User: The target is a Streptomyces killer toxin-like beta/gamma crystallin domain-containing protein: MKLNRYLSTVGTAAVLLTGMGSAPAQAQDYGFGCINPGGAAIYTVCEMGIHLGGGESVEVDLHESGGYPVHVCVEPAGGGWDLGCAWMVPGSRAKVATNTTGYTRSVQLIVDTNALVDVRVAGVYRKVA

The starting binder is a nanobody, numbered sequentially along its chain: EVQLVESGGGLVQAGESLRLSCAASGSIGSFLDMGWYRQPPGKQREGVAAIFSDGSTQYAESVKGRFAISKANAKNTVYLQMNSLRPEDTAVYYCKVMLPSPRYWGQGTQVTVSS

Where does it sit?

Expert: It covers target strand residues H71, W87 and D112, the loop from T113 to L116, and loop residues G39, A41 and Y68. All structures here are modeled, so every effect on binding is a prediction. Each step is compared with the parent, the best design up to that point.

User: Start with P102G in the binder's CDR3, where the proline grazes target H71. How does it rate?

Expert: Beneficial, the model predicts, and it becomes the parent. Glycine also just grazes H71, so contacts don't explain the gain. Removing the proline ring may let the loop settle more comfortably.

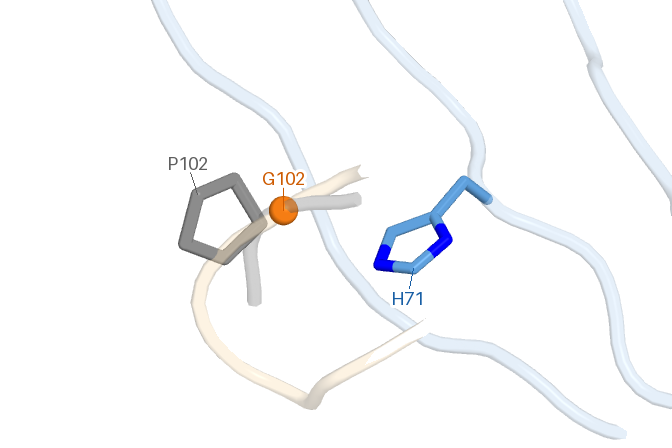
P102G near target H71, with the old side chain gray, the new one orange and the target blue. Here and below, any dashes link polar atoms that lie close in one sampled model; the text goes by what most predictions agree on, which may be fewer bonds.

User: F52N changes a CDR2 ring resting against target Y68 and A115. Gain, loss or wash?

Expert: A large predicted loss. Asparagine finds no lasting contact, and binder D33 stops leaning on target N114. A small polar group probably cannot cover that greasy patch.

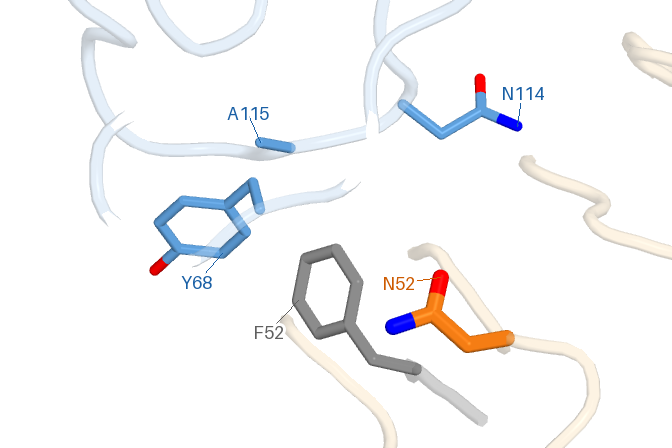
F52N with target Y68, N114 and A115.

User: What happens with G35R, M98R and L99E together? In CDR1, G35 skims target N114. In CDR3, M98 lies against target H71, W87 and D112 through N114, and L99's backbone hydrogen-bonds to H71.

Expert: Predicted binding deteriorates sharply, and the complex cannot be placed reliably. New charges in a close-fitting area may be costly, but no single substitution can be blamed.

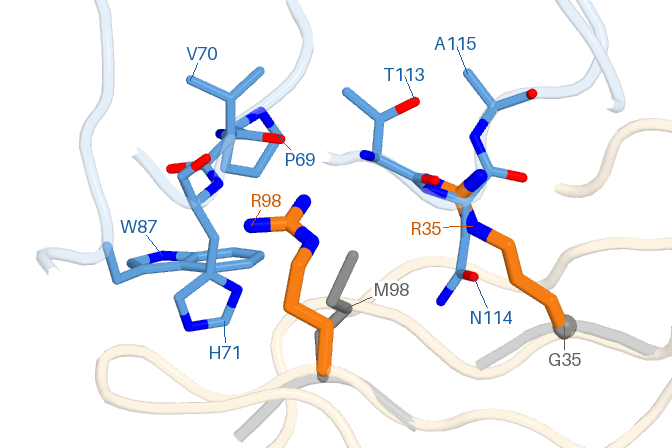
M98R and G35R overlaid on the parent's pose, near target H71, W87 and N114.

User: What consequence does M98F have, given the methionine's same broad footprint?

Expert: Essentially none is predicted, so the parent stays. The ring keeps target H71 and D112 through N114 but misses W87. Binder D33 loses its hold on N114, and binder K96 its hydrogen bond to the T113 backbone. The site seems to accept either hydrophobic side chain.

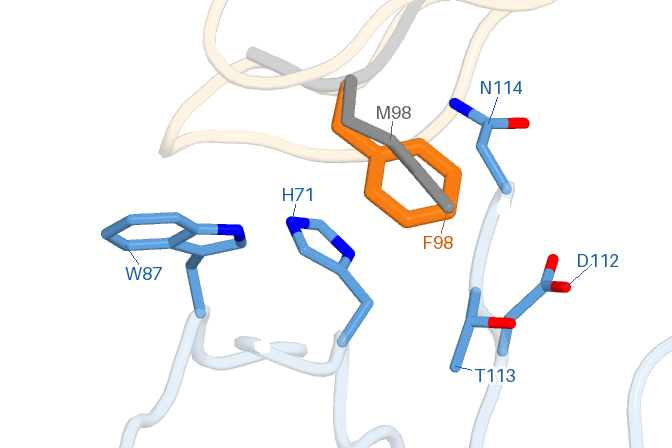
M98F among target H71, W87, D112, T113 and N114.

User: Y59 in CDR2 only brushes target L116. How does Y59S rank against the parent?

Expert: About level in the model, and it isn't kept. Serine brushes L116 too, though binder K96's bond to the target T113 backbone drops out. The tyrosine ring apparently adds little.

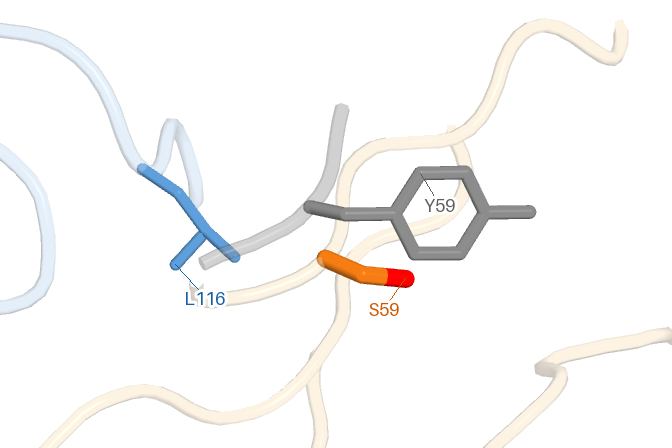
Y59S beside target L116.

User: Rate P100F, at a CDR3 proline in faint contact with target H71.

Expert: Neutral, by prediction, so the parent stands. Phenylalanine only skims target H71 and W87, probably burying too little surface to matter.

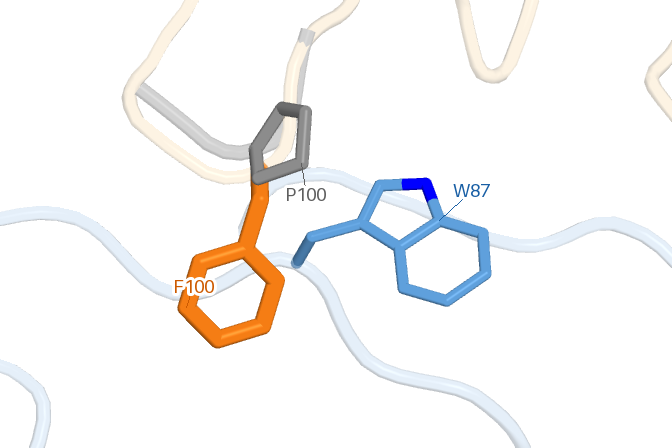
P100F near target W87.

User: Take D33Q, Q58V and R103T. D33 in CDR1 hydrogen-bonds to target N114, and Q58 in CDR2 to target Y68 and the L116 backbone. R103 in CDR3 lies against target H71 and salt-bridges D82 and D112. Gain, loss or wash?

Expert: A heavy predicted loss, with no dependable binding arrangement. Valine cannot make Q58's side-chain hydrogen bonds, threonine lacks arginine's charge and reach, and glutamine is longer than aspartate. Any of these could contribute.

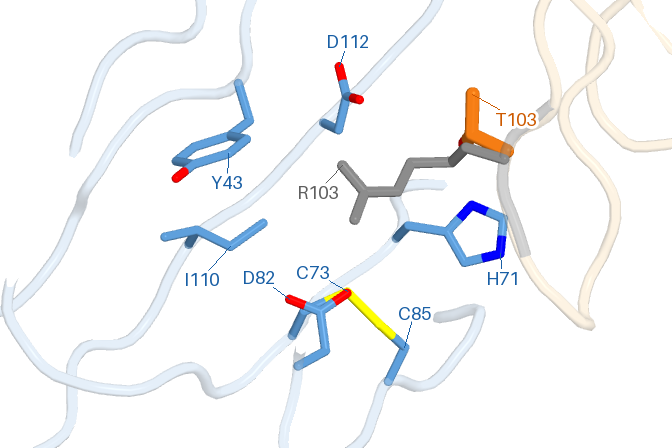
R103T overlaid on the parent's pose, near target H71, D82 and D112.

User: What happens with D33F alone? The aspartate nestles against target N114 as well as bonding to it.

Expert: Modeled binding falls steeply, and no convincing complex emerges. This substitution is enough by itself, likely because a bulky ring cannot replace a short hydrogen-bonding group beside N114.

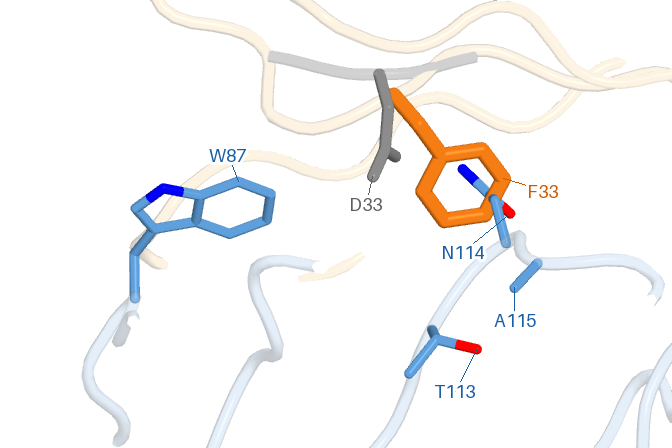
D33F overlaid on the parent's pose, near target W87 and N114.

User: What follows from G35T, Q58A and G102R? The glycines lightly touch target N114 and H71 respectively, while Q58 bonds to and rests against target Y68 and L116.

Expert: Binding is predicted to become much weaker. T35 hydrogen-bonds to N114, and binder K96 and the D33 backbone gain bonds there, but the side chains of binder D33 and Y37 lose theirs. A58 only skims L116, and R102 only skims H71. The new bonds may not repay the disturbed network and the loss of Q58's grip.

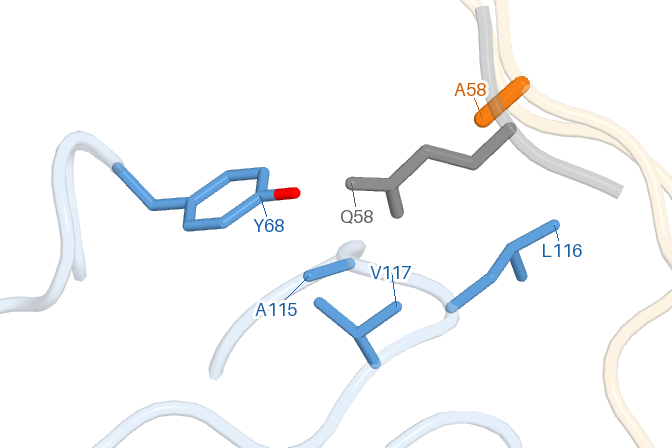
Q58A with target Y68, A115, L116 and V117.

User: How would D33R, L99H and R103I rank? D33 bonds to target N114, L99's backbone bonds to target H71, and R103 pairs with target D82 and D112.

Expert: Far below the parent in the prediction, with the binder's position uncertain. Isoleucine cannot form those salt bridges, and arginine at 33 reverses the charge and adds bulk. Their separate effects are unknown.

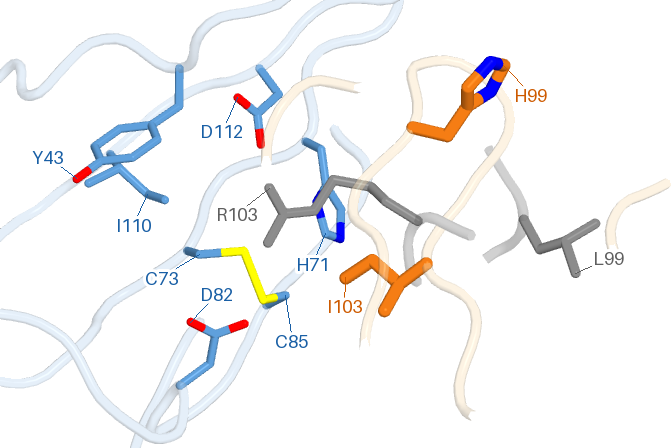
R103I and L99H, with target residues including H71, D82 and D112.

User: Rate M98P, G102Y and R103H, all in CDR3. M98 spans target H71, W87 and D112 through N114, G102 grazes H71, and R103 bridges to D82 and D112.

Expert: Harmful, the model says. P98 keeps only H71 and W87, while Y102 and H103 lie against target W81. Binder L32 gains target P69, and binder D33 bonds to the N114 backbone, but these probably don't offset the lost salt bridges and thinner cover at 98.

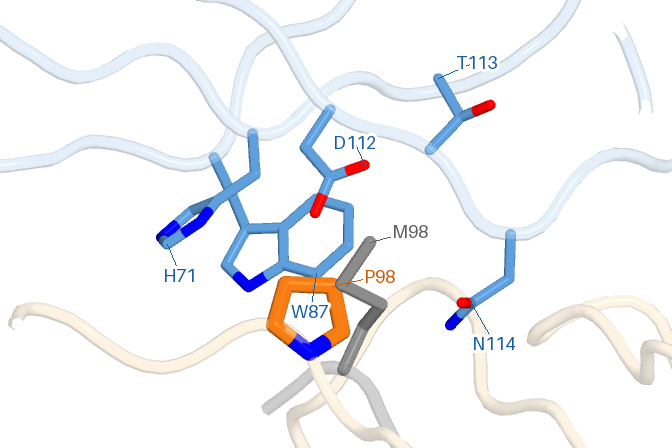
M98P with target H71, W87, D112, T113 and N114.

User: Consider G35Y, F52H and L99F. G35 is just within reach of target N114, F52 covers target Y68 and A115, and L99's backbone bonds to target H71. Gain, loss or wash?

Expert: A large computed loss, without a trustworthy docking. Tyrosine may crowd the N114 loop, and histidine is a more polar cover than phenylalanine, though neither is tested alone here.

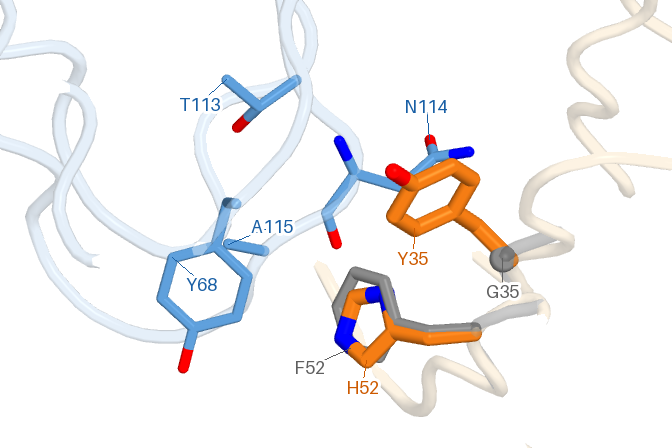
F52H and G35Y overlaid on the parent's pose, near target Y68, N114 and A115.

User: What happens with L99W, where the leucine holds target H71 through its backbone?

Expert: Predicted binding stays about level, and the parent is retained. Tryptophan makes the same backbone bond, which presumably depends little on the side chain.

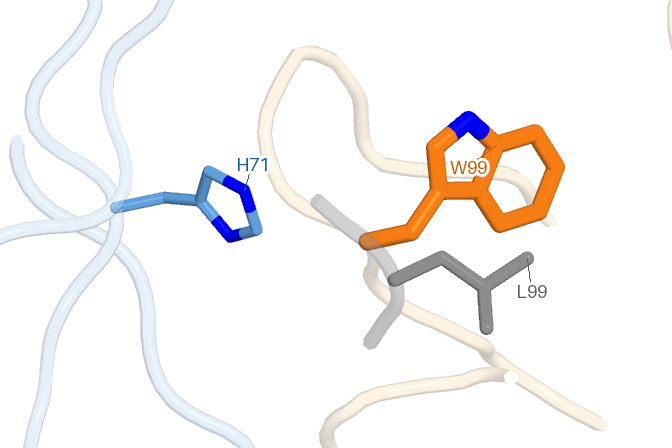
L99W beside target H71.

User: What consequence do F31I and M34V in CDR1 have together with S53P in CDR2? F31 and S53 have no persistent target contact, and M34 brushes target N114.

Expert: Binding is predicted to become stronger, and all three enter the parent. P53 rests against target W87, while I31 stays clear and V34 still brushes N114. Binder D33 trades its packing against N114 for a backbone hydrogen bond to it and a bond to W87. Binder F52 adds target P69. The loops may be better seated, but the credit belongs to the group.

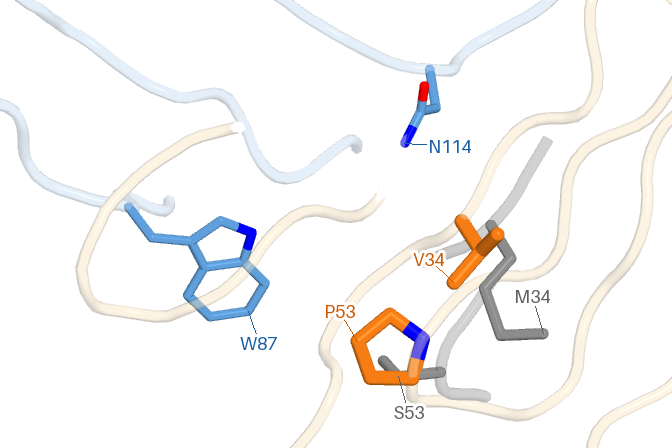
S53P and M34V with target W87 and N114.

User: K96 in CDR3 salt-bridges target D112 and hydrogen-bonds to the T113 backbone, while its own backbone bonds to N114. Where does K96Q rank?

Expert: Far below the parent, as modeled. Glutamine bonds to N114 but cannot form the salt bridge, and binder D33 loses its bonds to target W87 and N114. Some new packing appears, including binder Y37 against target G39. Lysine likely both balances D112's charge and organizes its neighbors.

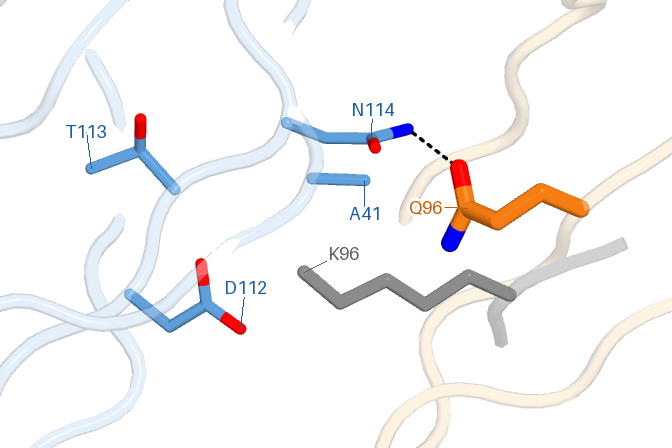
K96Q with target A41, D112, T113 and N114.

User: Rate M98F, P100R and G102Y. In this parent, M98 contacts target H71 and D112 through N114, P100 skims H71, and G102's backbone bonds to H71.

Expert: Beneficial in the prediction, and this becomes the parent. F98 keeps those contacts and adds target W87, R100 makes a backbone-to-backbone bond with W87, and Y102 preserves the H71 bond. Binder Y37 gains a bond to the target T113 backbone. M98F was neutral alone in an earlier parent, and G102Y was part of a losing set, so the benefit may depend on context.

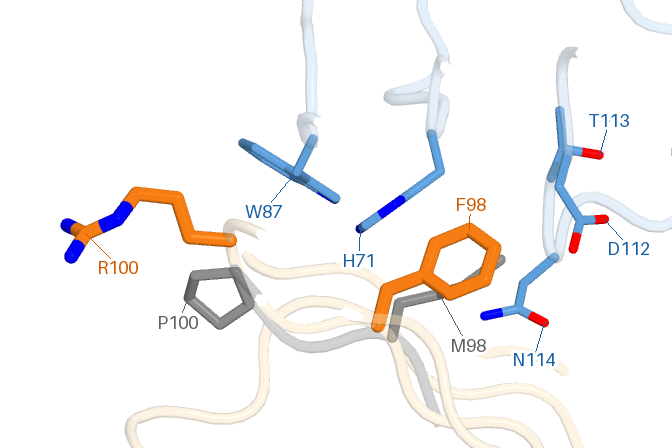
M98F and P100R with target H71, W87, D112, T113 and N114.

User: Now V34R, F52S and F98M. V34 grazes target N114, F52 covers target Y68, P69 and A115, and F98 spans target H71, W87 and D112 through N114. Gain, loss or wash?

Expert: A large predicted loss. S52 has no stable contact, M98 misses N114, and R34 merely grazes it. Binder D33 loses its W87 bond and its backbone bond to N114, and binder Q58 no longer rests against Y68. Given F52N, losing the ring is a likely contributor, though arginine at 34 could also disturb the fold.

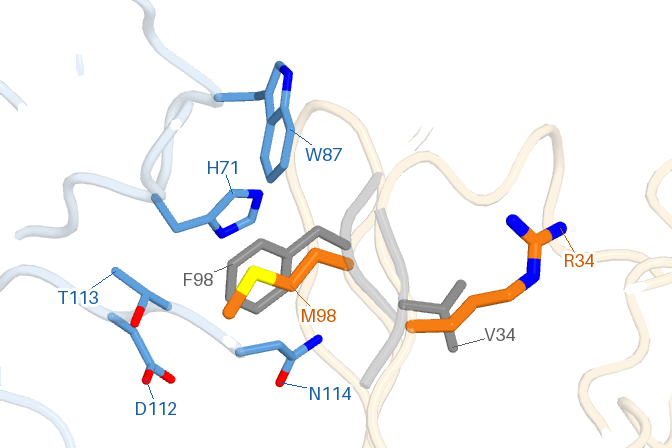
F98M and V34R with target H71, W87, D112, T113 and N114.

User: What happens with G35R alone, at the glycine that skims target N114?

Expert: Predicted binding deteriorates severely, with no reliable placement, so the parent stays. Threonine and tyrosine here also appeared only in much poorer variants, suggesting that the N114 loop needs the space glycine leaves.

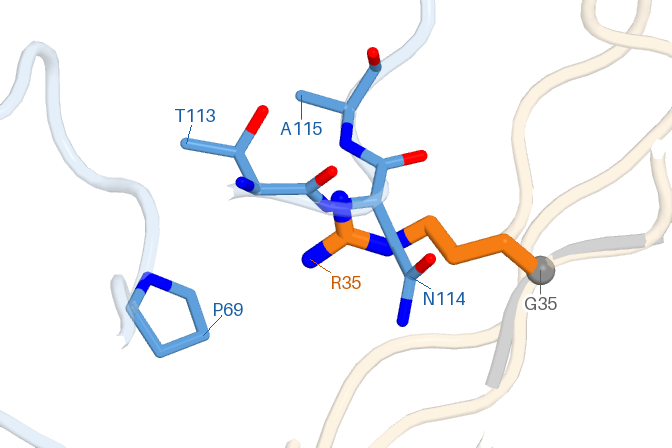
G35R overlaid on the parent's pose, near target P69, T113, N114 and A115.

User: Which design comes out best overall?

Expert: The one carrying F31I, M34V, S53P, M98F, P100R and P102Y, the last by way of glycine. It has a confidently modeled interface and is predicted to bind far better than the start: EVQLVESGGGLVQAGESLRLSCAASGSIGSILDVGWYRQPPGKQREGVAAIFPDGSTQYAESVKGRFAISKANAKNTVYLQMNSLRPEDTAVYYCKVFLRSYRYWGQGTQVTVSS

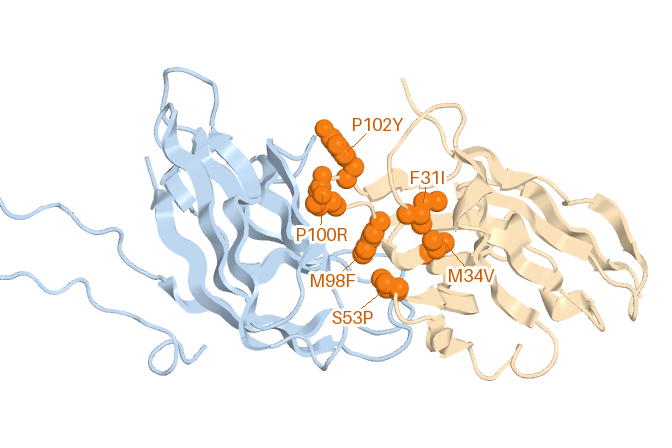
The final complex, with the target pale blue, the binder pale orange and side chains that differ from the start as orange spheres.

User: What does this target want from a binder?

Expert: The predictions favor a close polar fit around target N114, with a short aspartate at binder position 33, glycine at 35 and hydrogen bonding from Y37. They favor positive side chains facing the acidic residues: K96 for target D112, and R103 for D82 and D112, although R103 is only ever changed alongside other residues.

Nonpolar cover matters too. The models prefer phenylalanine at binder 52 against target Y68, P69 and A115, and phenylalanine or methionine at 98 between target H71, W87 and N114. Binder L32 and P53 flank W87, and Q58 supplies hydrogen bonds to target Y68 and L116. Binder positions 59, 99, 100 and 102 look more tolerant, since their contacts are slight or made through the backbone.

The predictions argue against bulk at 33 or 35, small polar residues at 52 and loss of the charge at 96. New hydrogen bonds to N114 are no guarantee of a predicted gain when existing ones are displaced.